Scientist: The target is a Peptidase M12B domain-containing protein from Pseudomonas, possibly just one domain of it.

Target sequence: MFIYLFCHDDLDEGYRRIIYRDYLKDLMFELEQVFQREIIVELHYAIPGLTDLSYKTELGEERRSLDAFASRGAAFAQENDLSYRHNYRYGLITRDGISSSMHGLALVGRSFFLASVQGYQHIAHELGHTFNASHEYAEVTLGVPPKQTCMYEVNNPLYAKDYRFSDANRSRMAEFLASVE

Starting minibinder, 68 residues: MPEDELFPDRPGLDLAERVAQLIRQLARVARDDPELLDEYRRRIRAARSYREADRLFDEGVDEALSRQ

What is the site like?

Colleague: It is mostly helical, running from target Arg16 to Gln33, beside a strand from Ile39 to Glu42. The binder meets it with helices 1 and 3. Every structure and binding outcome here is computed, not measured.

Scientist: What does the binder mutation Q21T do?

Colleague: Predicted affinity is higher. In helix 1, Gln21 rests against target Phe29 and Glu32. Threonine keeps those contacts, adds target Met28 and hydrogen-bonds to Glu32, though binder Arg18 loses a backbone hydrogen bond. A compact side chain with a hydroxyl seems to suit this partly polar spot. The variant becomes the parent.

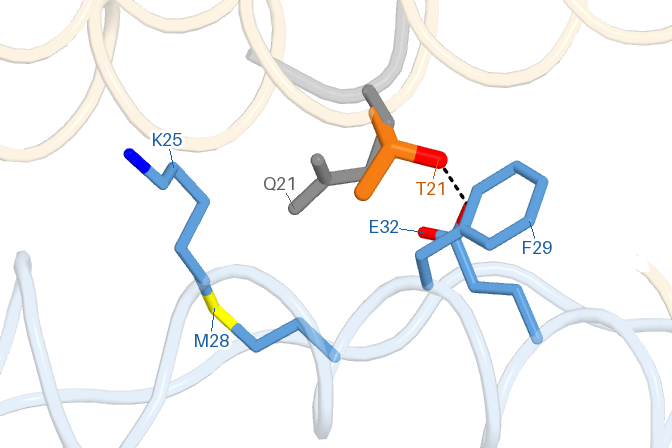
Q21T beside target Met28, Phe29 and Glu32, with the old side chain gray, the new one orange and target residues blue. Each close-up shows one of several predicted models, with close polar atoms joined by dashes; the text goes by what most predictions agree on, which may be fewer bonds.

Scientist: What about R18E, T21V, R24M and Q25R together?

Colleague: The modelled interaction gets much weaker, with no reliable pose. The parent's Arg18 pairs with target Asp26, Arg24 with Glu32 and Glu38, and Thr21 and Gln25 supply hydrogen bonds. Stripping so much polar pairing from helix 1 probably hurts, but no single mutation can be blamed.

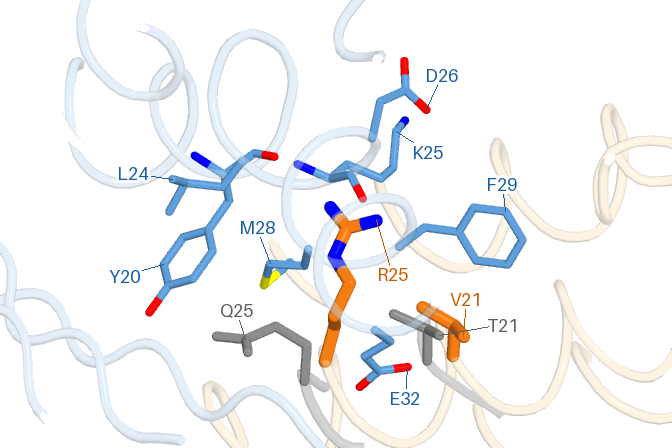
Q25R and T21V laid onto the parent's pose, near target Tyr20, Met28, Phe29 and Glu32.

Scientist: And L65F, in helix 3?

Colleague: Predicted affinity is far lower. Leu65 lies against target Arg16 and Arg17. The phenylalanine variant has no dependable placement, so contacts cannot explain the loss.

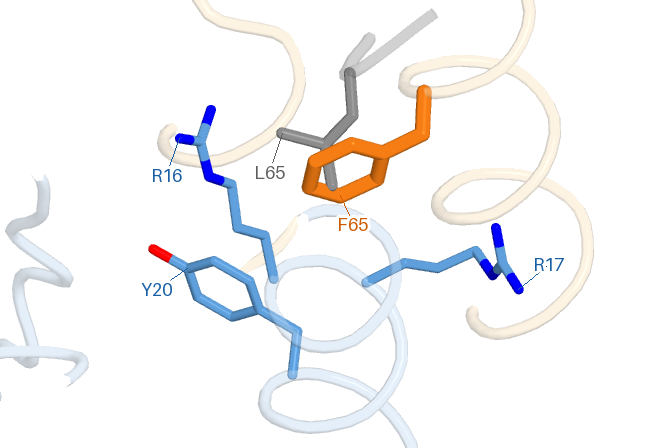
L65F with target Arg16, Arg17 and Tyr20.

Scientist: How does R18H fare?

Colleague: The modelled interaction is much weaker, and the pose uncertain. Arg18 touches target Phe29 and forms a salt bridge with Asp26. Histidine is shorter and mostly neutral, so it probably cannot replace that pairing.

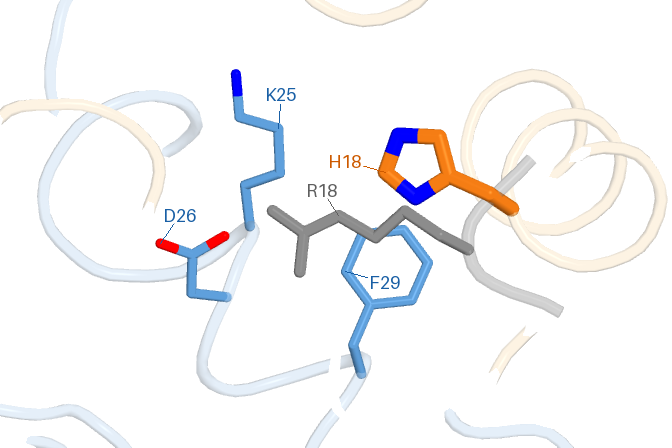
R18H near target Lys25, Asp26 and Phe29.

Scientist: What happens with D54P?

Colleague: Predicted affinity drops sharply. Asp54 sits against target Lys25, close to the like-charged Asp26. Proline removes that charge but may distort helix 3, though without a trustworthy pose this is only inference.

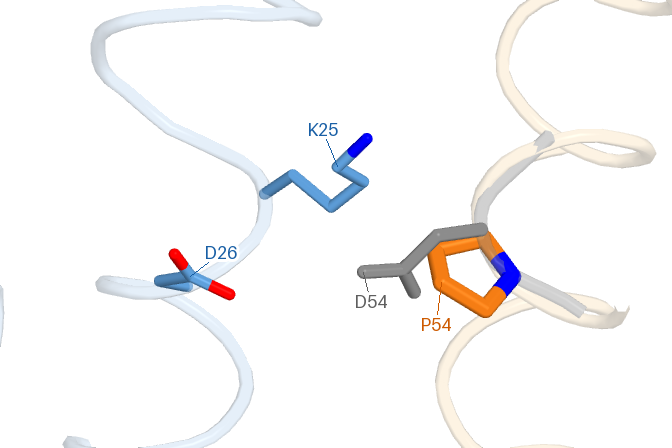
D54P laid onto the parent's pose, beside target Lys25 and Asp26.

Scientist: And Q25L, in helix 1?

Colleague: The modelled interaction gets much stronger. Gln25 touches target Tyr20 and Met28 and hydrogen-bonds to the Val41 backbone. Leucine gives up that bond and nestles against Leu24, Met28 and Val41, a greasy patch that plausibly prefers a hydrocarbon. The pose shifts, and binder Asp54 no longer sits close to target Asp26. This is the new parent.

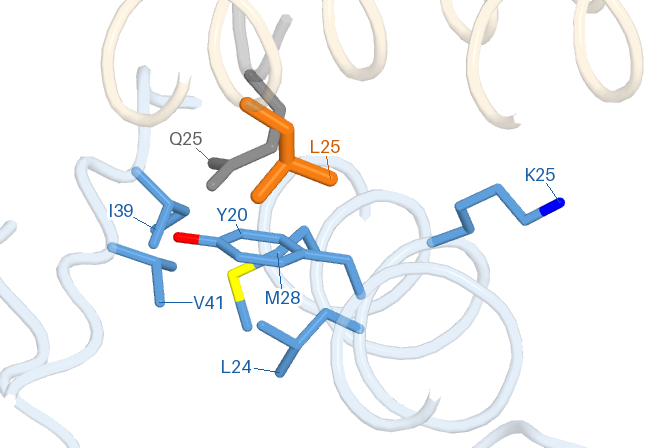
Q25L among target Tyr20, Leu24, Met28 and Val41.

Scientist: What does R28L do, a helical turn further along?

Colleague: Predicted affinity is much lower. Arg28 lies along target Ile40 and Glu42, forming a salt bridge with the glutamate. Leucine touches only Val41. Losing reach and charge apparently outweighs a new salt bridge between binder Asp62 and target Arg21.

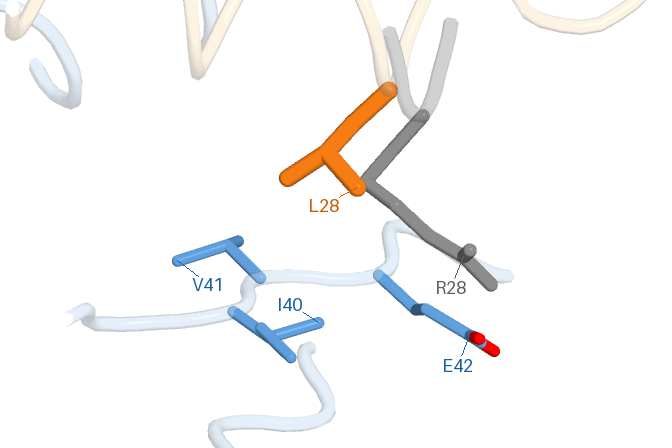
R28L beside target Ile40, Val41 and Glu42.

Scientist: How about D62V?

Colleague: The modelled interaction is about the same. In helix 3, Asp62 forms a salt bridge with target Arg17; valine keeps only the packing, in a shifted pose. That charge pair seems dispensable, and the parent stays.

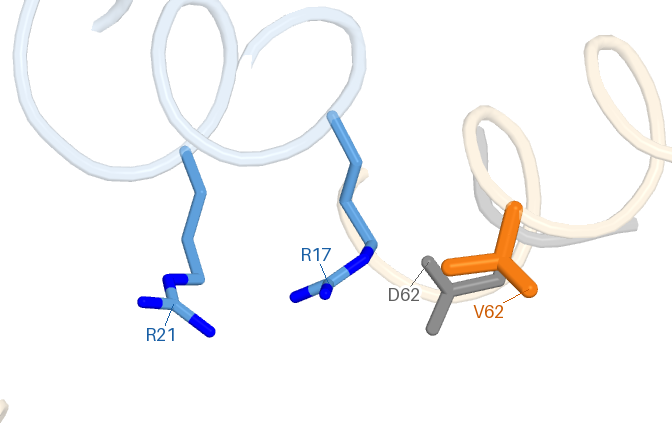
D62V with target Arg17 and Arg21.

Scientist: Take L6Y, R28M, Y50K and F57M together.

Colleague: Predicted affinity falls steeply, and no convincing pose emerges. In the parent, Leu6 has no steady target contact and Tyr50 only grazes target Phe29. Losing Arg28's salt bridge, or the Phe57 ring against target Tyr20 and Lys25, seems likelier to matter, but the effects cannot be separated.

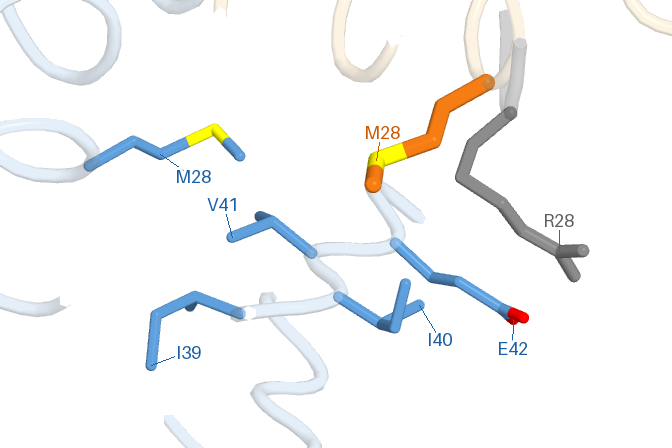
R28M near target Ile40, Val41 and Glu42.

Scientist: And P2M, L22E, R28N and D62E?

Colleague: The modelled interaction weakens greatly. Asn28 hydrogen-bonds to target Tyr20 and the Leu43 backbone, but has no salt bridge with Glu42. Binder Glu22 still touches target Lys25, Glu62 still pairs with Arg17, and Met2 makes no steady contact. As the pose shifts, binder Leu25 loses target Met28, and Asp54 loses its salt bridge with Lys25. The result fits a need for Arg28 without isolating it.

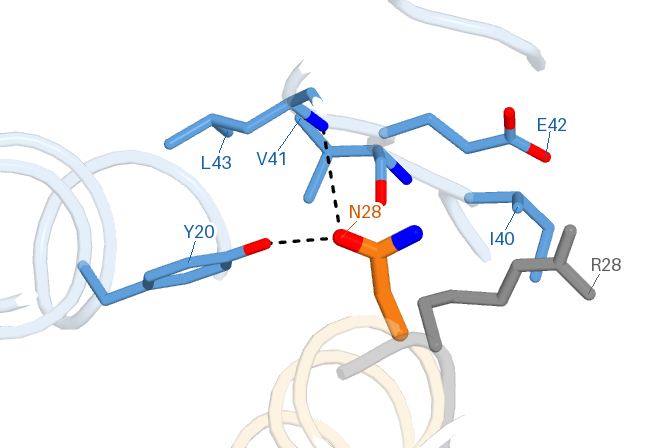
R28N with target Tyr20, Val41, Glu42 and Leu43.

Scientist: What about L25F?

Colleague: Predicted affinity is far lower. Phenylalanine keeps leucine's partners and adds target Tyr20, but the pose moves. Binder Arg18 loses its packing on target Lys25 and Phe29, Glu17 loses a hydrogen bond to target Gln33, and Asp54 again approaches Asp26. The ring may be too bulky to let the neighbours settle.

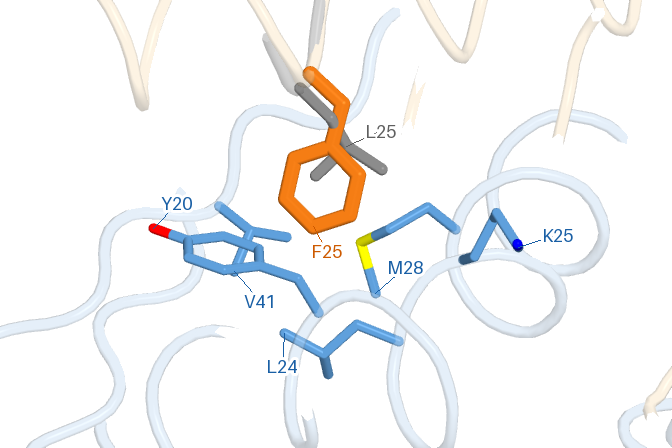
L25F among target Tyr20, Leu24, Met28 and Val41.

Scientist: How do P2H, R10M, D54S and L65V do together?

Colleague: Predicted affinity is essentially unchanged, so the parent stays. Ser54 replaces the salt bridge to target Lys25 with a hydrogen bond, and Val65 still touches Arg16 and Arg17. The two loop positions have no steady contact before or after. Elsewhere, binder Tyr50 gains a hydrogen bond to target Asp26, while Glu17 loses its bond to Gln33. Gains and losses may cancel.

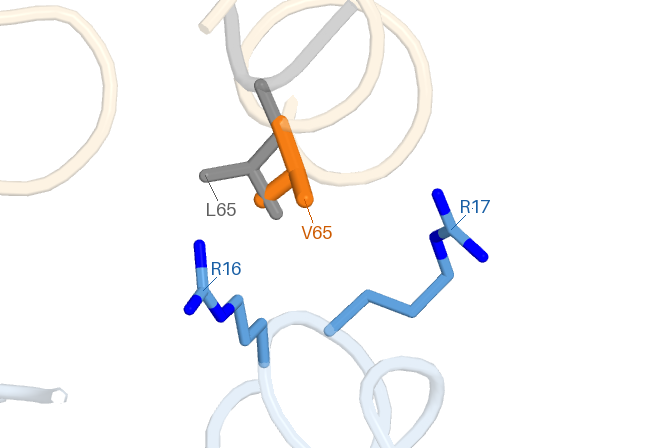
L65V beside target Arg16 and Arg17.

Scientist: And R24E?

Colleague: The modelled interaction becomes much weaker. Arg24 forms salt bridges with target Glu32 and Glu38. Glutamate puts a negative charge beside both, probably turning attraction into repulsion. Binder Arg28 also loses its packing against target Glu42.

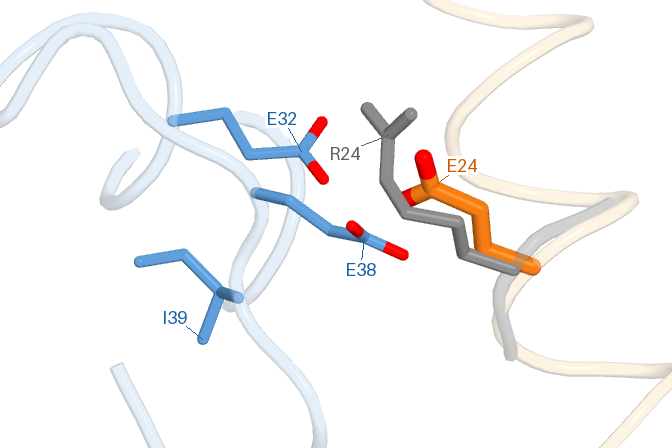
R24E near target Glu32, Glu38 and Ile39.

Scientist: What about V19A, Y50W, L65F and S66E?

Colleague: Predicted affinity is higher, making this the parent. Trp50 rests on target Phe29, which tyrosine only grazed, and Phe65 adds Tyr20 to its contacts with Arg16 and Arg17. Glu66 just brushes Arg17, and position 19 still has no steady contact. The pose shifts, bringing binder Val61 and Asp62 against target Arg21, while Asp54 loses its salt bridge. Broader packing along helix 3 may explain the gain, but no one mutation earns the credit. L65F fared badly alone on an earlier parent, so its effect seems to depend on context.

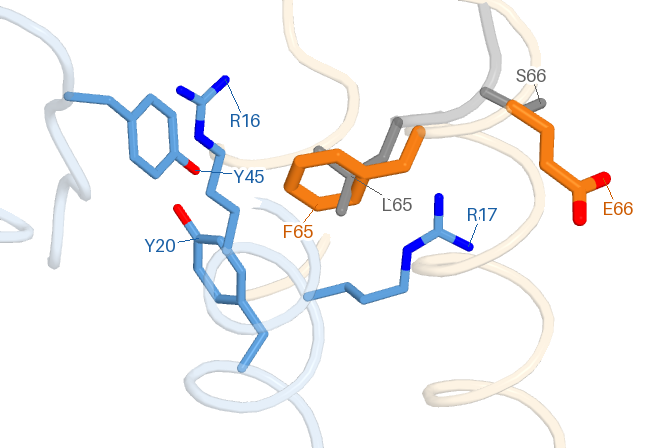
L65F and S66E with target Arg16, Arg17 and Tyr20.

Scientist: What does D9E do?

Colleague: The modelled interaction hardly changes, and the parent stays. Neither acid makes steady target contact from this loop. Binder Asp54 ends up near target Asp26, with no evident cost.

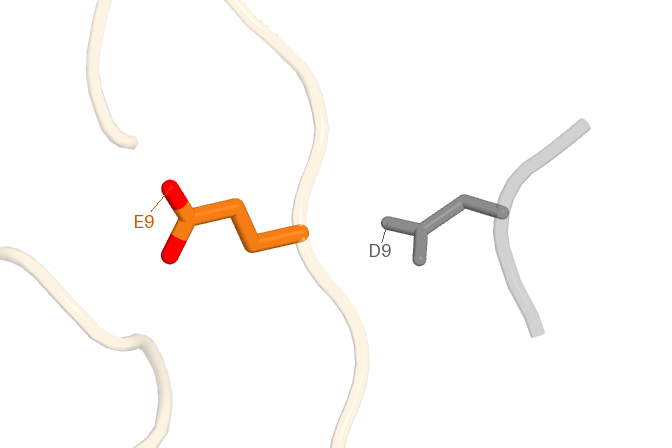
D9E with the parent laid onto the new pose, and no target residue close enough to draw.

Scientist: And F7M, T21Y, F57E and D58Q?

Colleague: Predicted affinity is much lower, with no reliable pose. Phe7 has no steady contact, but the other mutations remove Thr21's hydrogen bond to target Glu32, Phe57's ring against Tyr20, and Asp58's salt bridge with Lys25. Any of these could contribute.

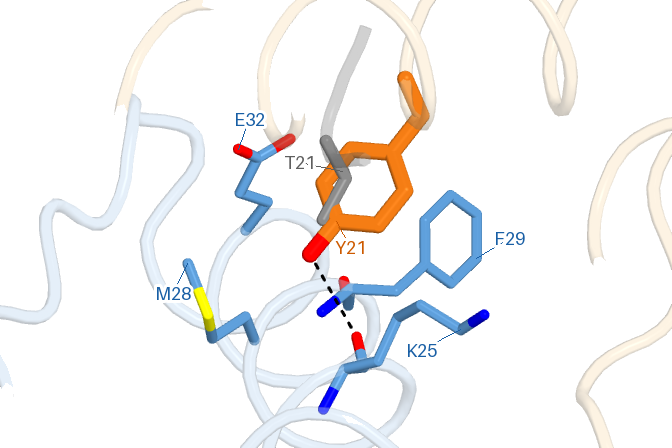
T21Y near target Met28, Phe29 and Glu32.

Scientist: Which design comes out best?

Colleague: The one carrying V19A, Q21T, Q25L, Y50W, L65F and S66E. Its predicted affinity is far higher than the starting design's, and its interface is confidently modelled.

Final sequence: MPEDELFPDRPGLDLAERAATLIRLLARVARDDPELLDEYRRRIRAARSWREADRLFDEGVDEAFERQ

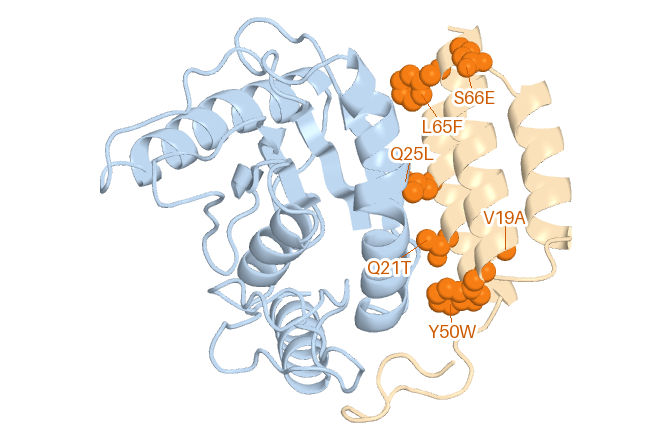
The final complex, with the target pale blue, the binder pale orange and side chains that differ from the start as orange spheres.

Scientist: So what does this target want from a binder?

Colleague: The predictions favor a hydrophobic centre flanked by matched charges. On helix 1, that means leucine at 25 against target Leu24 and Met28, and threonine at 21 bonding to Glu32. Arginines at binder 18, 24 and 28 meet target Asp26, the Glu32 and Glu38 pair, and Glu42, respectively.

On helix 3, the best design sets Trp50 against target Phe29, Phe57 and Phe65 against Tyr20, and Asp58 against Lys25, though none is shown to help on its own. The acids at binder 54 and 62 appear replaceable. The predictions argue against removing or reversing those arginine charges, placing phenylalanine at 25, or putting proline at 54.